This site asks a binder to cover exposed greasy side chains while also satisfying the charged groups among them. Tryptophans, leucines and prolines lie beside arginines and a glutamate, so burying nonpolar surface risks stranding a charge. The target is an IS110 family transposase from Balneolaceae, possibly just one domain of it, and the binder is a 72-residue, three-helix miniprotein.

Target: MEGNYWVGIDVSQKQLDWEITTSGNQPAGAGLAANSPRGITRMLSGWTSRGIGLEQMIICFEHTGPYGLLLAAMLEQAGACYVMVSAAEVQHSLGIRRGKTDPIDAGRLAEYCWRFRDRLRPSRLPSGALLELRGWLLWRERLVKMRTG

Starting binder: QDLRLEKLGVMNQVVNIFADELKDNPELRKRLEEKLDKYLKEAETSDDPYVRKKGKEYYDQSIKDMEEYLNQ

The two are predicted to dock like this:
């Protein structure tokens, strides 16, 4: 996988902690977003308005429980490239860290994705999960329009 | 991952997607509850105790979240 920007996202139930690095693992931005359709839309729009196109990005986050599923679905809908990884694989692959008890943060996910970019492959949701989420997101759009319009 | 757990995980995310819309949309609440109940029944058919236990946990969390959003 090739890209100009490498993004790590630490996903929790209500929040996304993100960090962007350039090739060579140089910091290029960090921030927070709500783990919701509005929060993810604002996050992606914020990156794009800073001149960072989604086609230039490789986005990496941990697959822990259900909390990354909305993000994955919205990234697929936007045509973005993402990789879902396990915490154990990331910790093992980043090598020598004596006394490793730290959670995997966004910076480490970005580093992992950049460092192992030749071995990683883009992720995709199973088609059933993607279709379910897309259907509900379309319904939400209709409800939001009715409330405001 | 087990497909039955995945469906319940998806529904937990879906409930959270509608946090601001649940109070004024009883049809939405009905449809969410129908899907949650259906997918819980499917998880309860699993031979794997982990799937049954985790499925119930995802279901219970979704119900709790939905009640919170309705009562805000």
């Amino acid at each position: 996988m090739e890209g100009n920007y490498w993004v790590g996202i630490d996903v929790s139930q209500k929040q996304l902690d993100w960090e962007i690095t350039t090739s060579g693992n140089q910091p290029a931005g960090a921030g927070l977003a709500a783990n919701s359709p509005r929060g993810i839309t604002r996050m992606l729009s914020g990156w794009t308005s800073r001149g960072i196109g989604l086609e230039q990005m490789i986005i990496c986050f941990e697959h822990t429980g259900p909390y990354g599923l909305l993000l994955a679905a919205m990234l697929e809908q936007a045509g973005a490239c993402y990789v879902m990884v396990s915490a154990a694989e990331v910790q093992h692959s980043l090598g020598i860290r004596r006394g490793k008890t730290d959670p995997i943060d966004a910076g480490r996910l970005a580093e992992y994705c950049w460092r192992f970019r030749d071995r990683l492959r883009p992720s995709r949701l199973p088609s059933g999960a993607l279709l379910e989420l897309r259907g509900w997101l379309l319904w939400r759009e209709r409800l939001v329009k009715m409330r405001t319009g | 991952q087990d497909l039955r757990l995945e469906k319940l995980g998806v529904m937990n995310q879906v409930v959270n997607i509608f946090a601001d819309e649940l109070k004024d949309n009883p049809e939405l609440r009905k449809r969410l509850e129908e899907k949650l109940d259906k997918y819980l029944k499917e998880a309860e058919t699993s031979d794997d105790p982990y799937v049954r236990k985790k499925g119930k946990e995802y279901y219970d969390q979704s119900i709790k979240d939905m009640e919170e959003y309705l009562n805000q």

Every structure and outcome here is a computational prediction, not a laboratory measurement. Each variant is made from the running best, initially the starting binder.

## Variant 1

One would expect the variant with F18→W, K35→R, Y58→L and Q61→R to bind much more weakly than the running best. Binder F18, on helix 1, normally lies against the target's W136, R140 and L143, while K35, on helix 2, pairs with target E132. Tryptophan might crowd the first spot, but with no reliable pose the cause stays open.

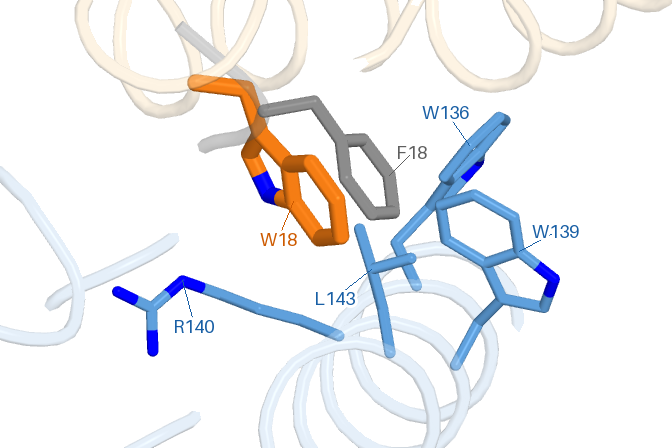
F18→W near target W136, R140 and L143, with the old side chain gray, the new one orange and target residues blue. In every panel, a dashed line is a polar contact in that particular model; only those that persist from model to model count as bonds in the text.

## Variant 2

Introducing E21→M and Y39→H sharply decreases predicted affinity. Binder E21 forms salt bridges with the target's R140 and R147, and binder Y39 hydrogen-bonds to target E132. Methionine has no charge and histidine has less reach than tyrosine, so both links may suffer, though no dependable pose confirms it.

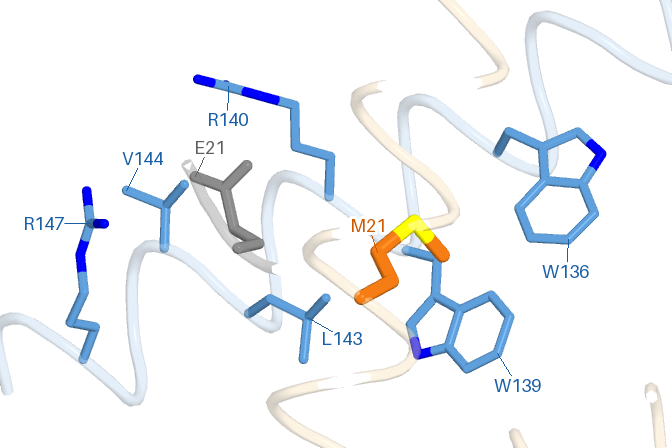
E21→M, laid onto the earlier pose, near target R140, L143 and R147.

## Variant 3

L28→N, L32→G, K35→R and Y58→M are together predicted to be strongly unfavorable. The binder's two helix 2 leucines cover the target's W139 and W136, and its Y58 meets target P66. The variant cannot be placed with confidence. Asparagine and glycine probably make poor cover for tryptophan rings, and glycine can also destabilize a helix.

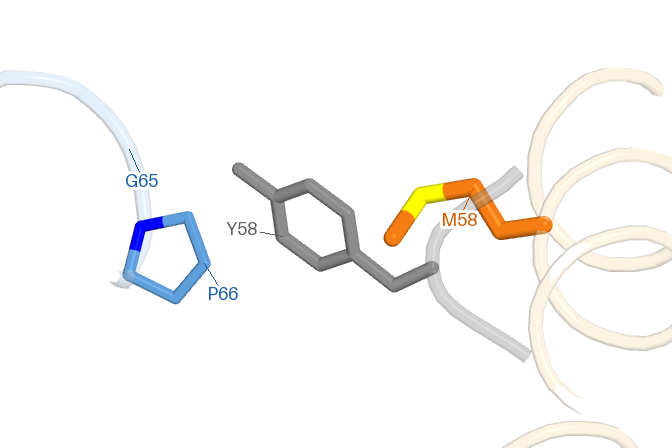
Y58→M, laid onto the earlier pose, beside target G65 and P66.

## Variant 4

The binder is altered by Q13→I and D65→I, and its predicted grip loosens greatly. Isoleucine 13 keeps glutamine's contacts with target P66 and Y67 and adds L70. However, hydrogen bonds disappear between binder position 65 and the target's own Q13, and between the binder's D20 backbone and target R147. The extra greasy contact apparently fails to compensate.

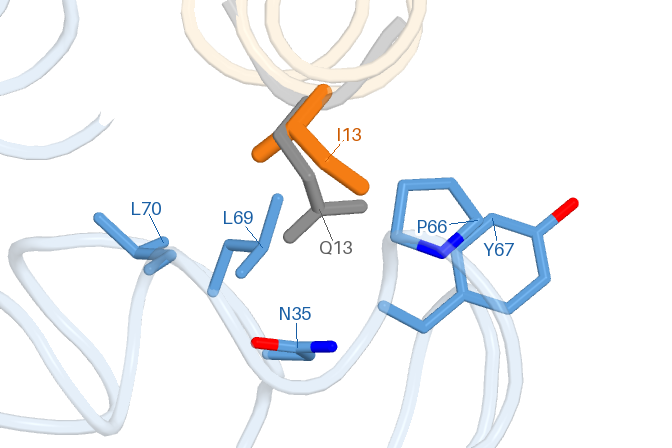
Q13→I near target P66, Y67, L69 and L70.

## Variant 5

F18→M with L32→I yields a binder predicted to grip more firmly than the running best. M18 retains target W136 and R140 but leaves L143, I32 stays on W136, and binder L28 now reaches that ring too. Flexible methionine may let the side chains settle better around the tryptophan, though neither substitution is tested alone. The gain comes despite losing the binder's D20 bond to R147 and its E21 bridge to R140. Both substitutions are carried forward.

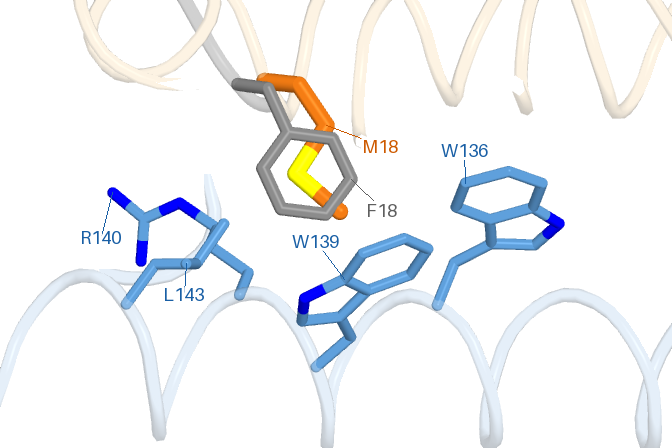
F18→M near target W136, W139, R140 and L143.

## Variant 6

One would expect G9→V, Q13→I, I17→S and R31→K to weaken binding greatly. Binder I17 nestles among the target's P37, L70, L137 and R140, whereas small, polar serine keeps only P37. Isoleucine 13 also gives up target P66 and Y67. These losses plausibly outweigh what V9 gains at target P66 and K31 at W136.

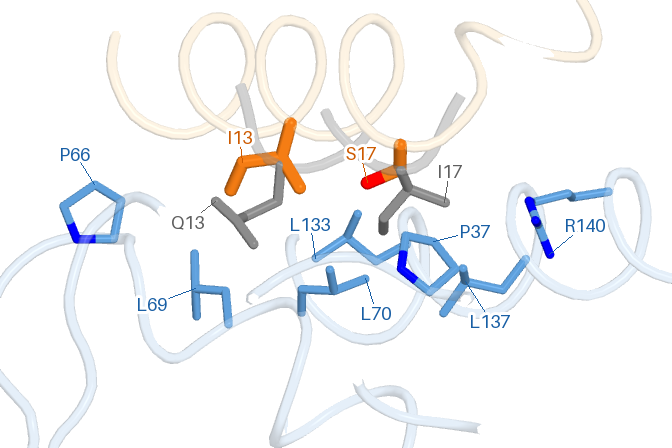
I17→S and Q13→I near target P37, P66, L69, L70 and L137.

## Variant 7

Introducing Q13→G, V14→K, I17→E and E27→A lowers computed affinity steeply, and no trustworthy pose emerges. Binder V14 ordinarily rests on target W136, and I17 occupies a largely nonpolar hollow. Burying charges there would probably be costly, while glycine 13 removes the side chain that meets target P66 and Y67.

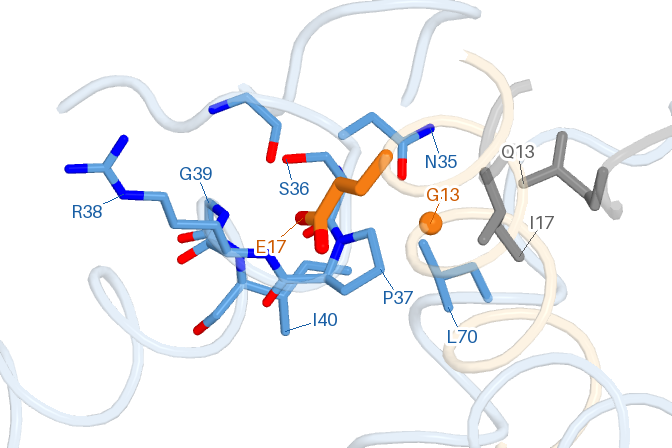
I17→E and Q13→G, laid onto the earlier pose, near target P37, R38 and L70.

## Variant 8

E6→Y and R29→G come out as strongly unfavorable in the prediction. The binder adopts a different pose, in which Y6 finds no lasting partner, whereas E6 lay against target P126 and A129. R29 had no stable target contact, so glycine may act by unsettling helix 2. The contacts cannot say which substitution moves the binder.

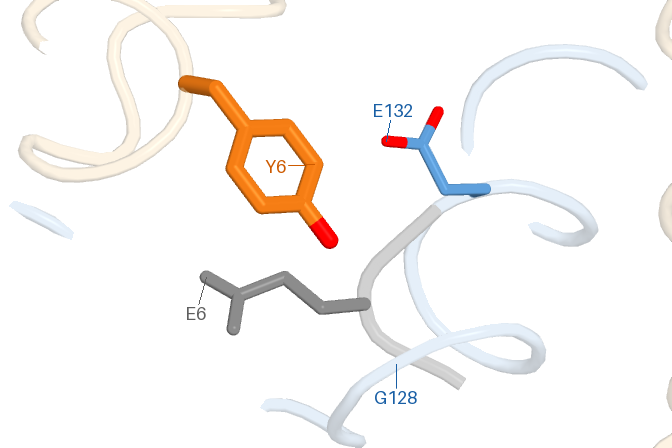
E6→Y near target G128 and E132, with the old binder laid onto the new pose.

## Variant 9

With E21→K and R31→E, the binder's modelled grip is much loosened, and its placement becomes uncertain. Lysine puts a positive charge where E21 paired with target R147, which suggests repulsion. Binder R31 also lay across target W139, and glutamate is generally a poorer partner for an aromatic face.

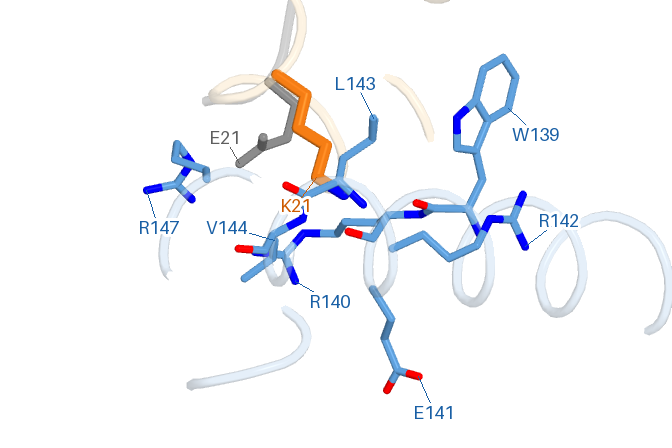
E21→K, laid onto the earlier pose, near target R140, L143 and R147.

## Variant 10

V10→I, M18→K, I32→Y and Y69→D yield a binder expected to grip far less firmly. No credible pose is available to explain why. Binder V10 fits against target A129, E132 and L133, where room may be limited. Lysine 18 would bring a charge near target R140, tyrosine 32 adds bulk at W136, and binder Y69 had hydrogen-bonded to target K14.

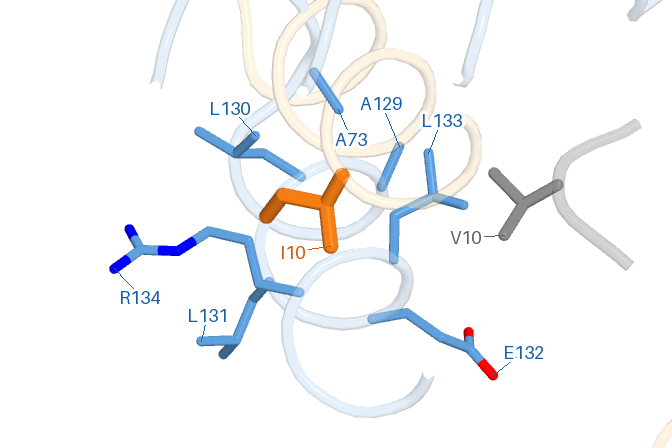
V10→I, laid onto the earlier pose, near target A129, E132 and L133.

## Variant 11

One would expect the E6→T, G9→Q variant to bind more tightly than the running best. T6 only grazes target P126 and A129, but Q9 makes fuller contact with P66 than glycine did. Binder L3 now reaches P126, K35 leans on W136, and binder Q13 hydrogen-bonds to the backbone of target L70. Helix 1 may be seating better, although helix 3 loses its Y58 and D65 contacts. Both substitutions are kept.

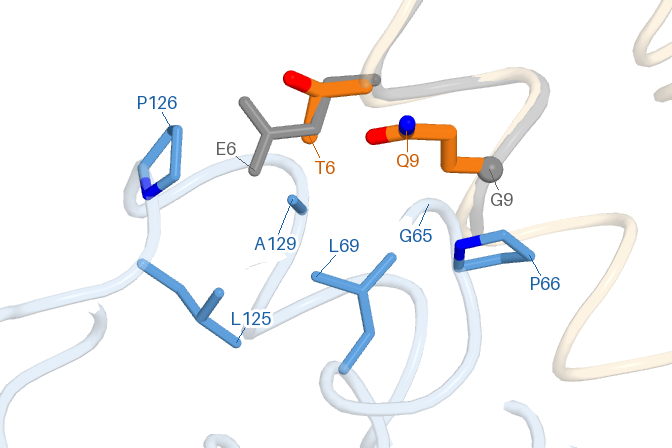
E6→T and G9→Q near target P66, L69, P126 and A129.

## Variant 12

Introducing M11→L, I17→L, E27→K and D65→L greatly reduces predicted affinity. L11 still meets target W136, but L17, while retaining L70 and its backbone bond to R140, loses P37 and L137. Leucine and isoleucine branch differently, so shape may matter as much as greasiness here. Binder Q13 also loses its hydrogen bond, and M18 slips off W136.

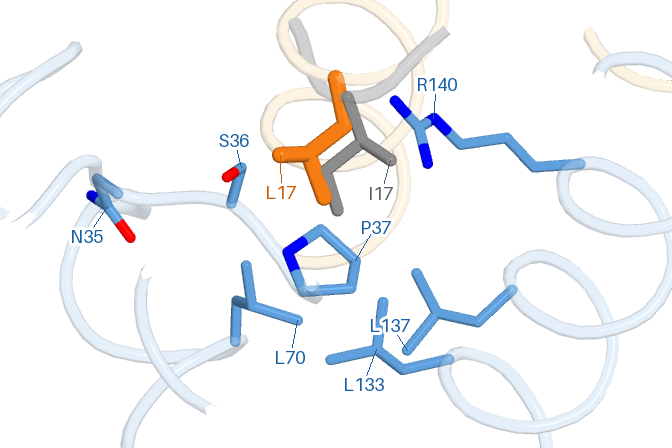
I17→L near target P37, L70, L137 and R140.

## Variant 13

V10→F, M18→A, E21→K and N25→L are computed to be highly unfavorable, with no convincing pose. Phenylalanine may be too large beside target A129 and L133, alanine too short to cover W136, and lysine repelled by R147. Any of these could suffice, and the effect of replacing binder N25, a loop residue against target L143, is unknown.

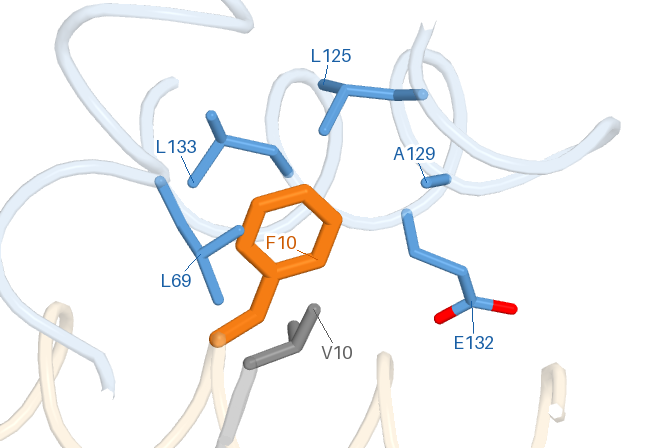
V10→F near target A129, E132 and L133.

## Variant 14

The binder receives L3→I, N25→D, I32→M and K35→E, and its predicted hold slackens markedly. E35 puts a negative charge beside target E132, where lysine formed a salt bridge, making repulsion a likely contributor. I3 also leaves target P126, and D25 merely brushes L143. M32 stays on W136 and binder E21 regains its bridge to R140, without rescuing the variant.

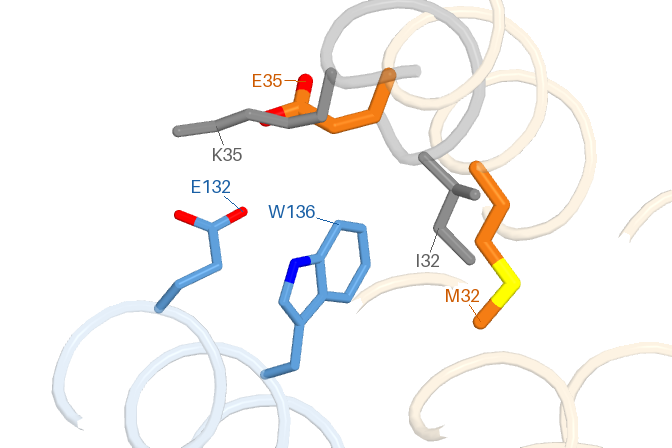
K35→E and I32→M beside target E132 and W136.

## Variant 15

T6→Y, K7→L, Q9→G and N12→L yield a binder predicted to grip more firmly. Y6 spreads over the target's L69, L125, P126 and A129. L7 meets E132 where lysine had no lasting contact, and L12 covers Y67 as well as P66. Glycine 9 withdraws from P66, while the binder's Y58 and D65 contacts return. Broader nonpolar coverage probably explains the gain, and all four substitutions are kept. Tyrosine 6 also appeared in variant 8, so its value evidently depends on the accompanying changes.

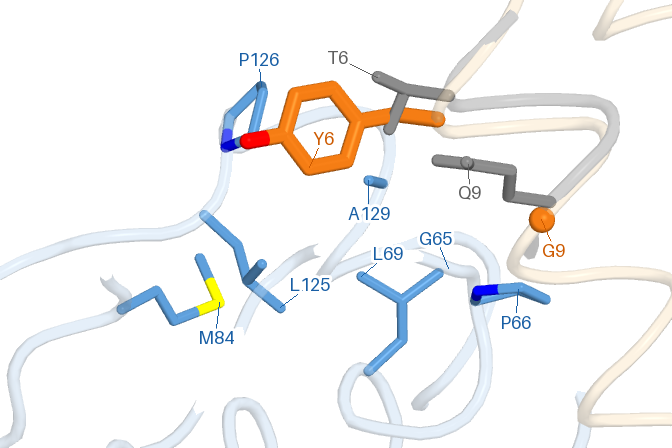
T6→Y and Q9→G near target P66, L69, L125, P126 and A129.

## Variant 16

One would expect L7→V with Y39→L to bind more weakly than the running best. V7 still touches target E132, but leucine 39 has no hydroxyl to bond to that glutamate and loses contact altogether. Binder M18 also leaves W136. The missing hydrogen bond is a plausible cause, though it is not isolated.

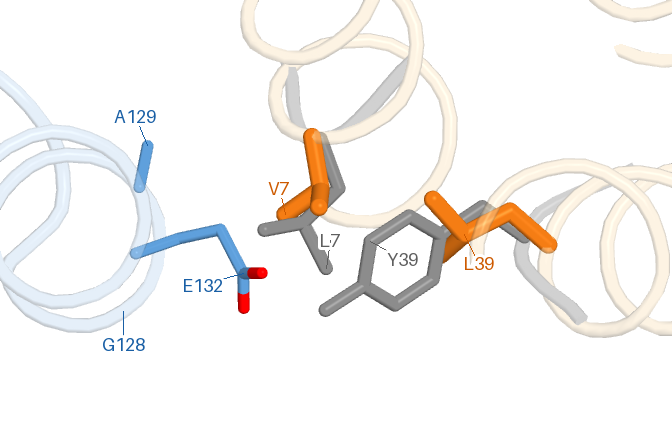
L7→V and Y39→L near target G128, A129 and E132.

## The overall best

Variant 15 is the best design, with a confidently modelled interface and much stronger predicted binding than the start. Its net substitutions are E6→Y, K7→L, N12→L, F18→M and L32→I.

Final binder: QDLRLYLLGVMLQVVNIMADELKDNPELRKRIEEKLDKYLKEAETSDDPYVRKKGKEYYDQSIKDMEEYLNQ

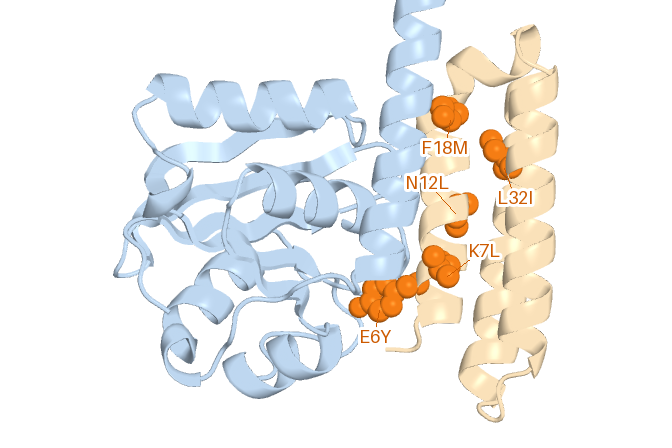
The final complex, with the target pale blue, the binder pale orange and side chains that differ from the start as orange spheres.

## What this target wants

The predictions favor a largely nonpolar face on helix 1, supported by helix 2. Binder M11, V14, M18, L28 and I32 surround target W136, while L28 and R31 cover W139. Y6 and L12 extend the coverage to the target's P126 and P66 patches. Compact valine appears to suit position 10, and isoleucine the hollow at position 17.

Polar groups are favored where they have partners: binder K35 and Y39 at target E132, E21 at R147, Q13 at the L70 backbone, and D65 at the target's Q13.

The predictions argue against reversing the charge at binder positions 21 or 35, putting charges at 14, 17 or 18, enlarging 10, replacing 13 or 39, and introducing glycine into helix 2. Because every variant combines substitutions, each of these preferences is an inference.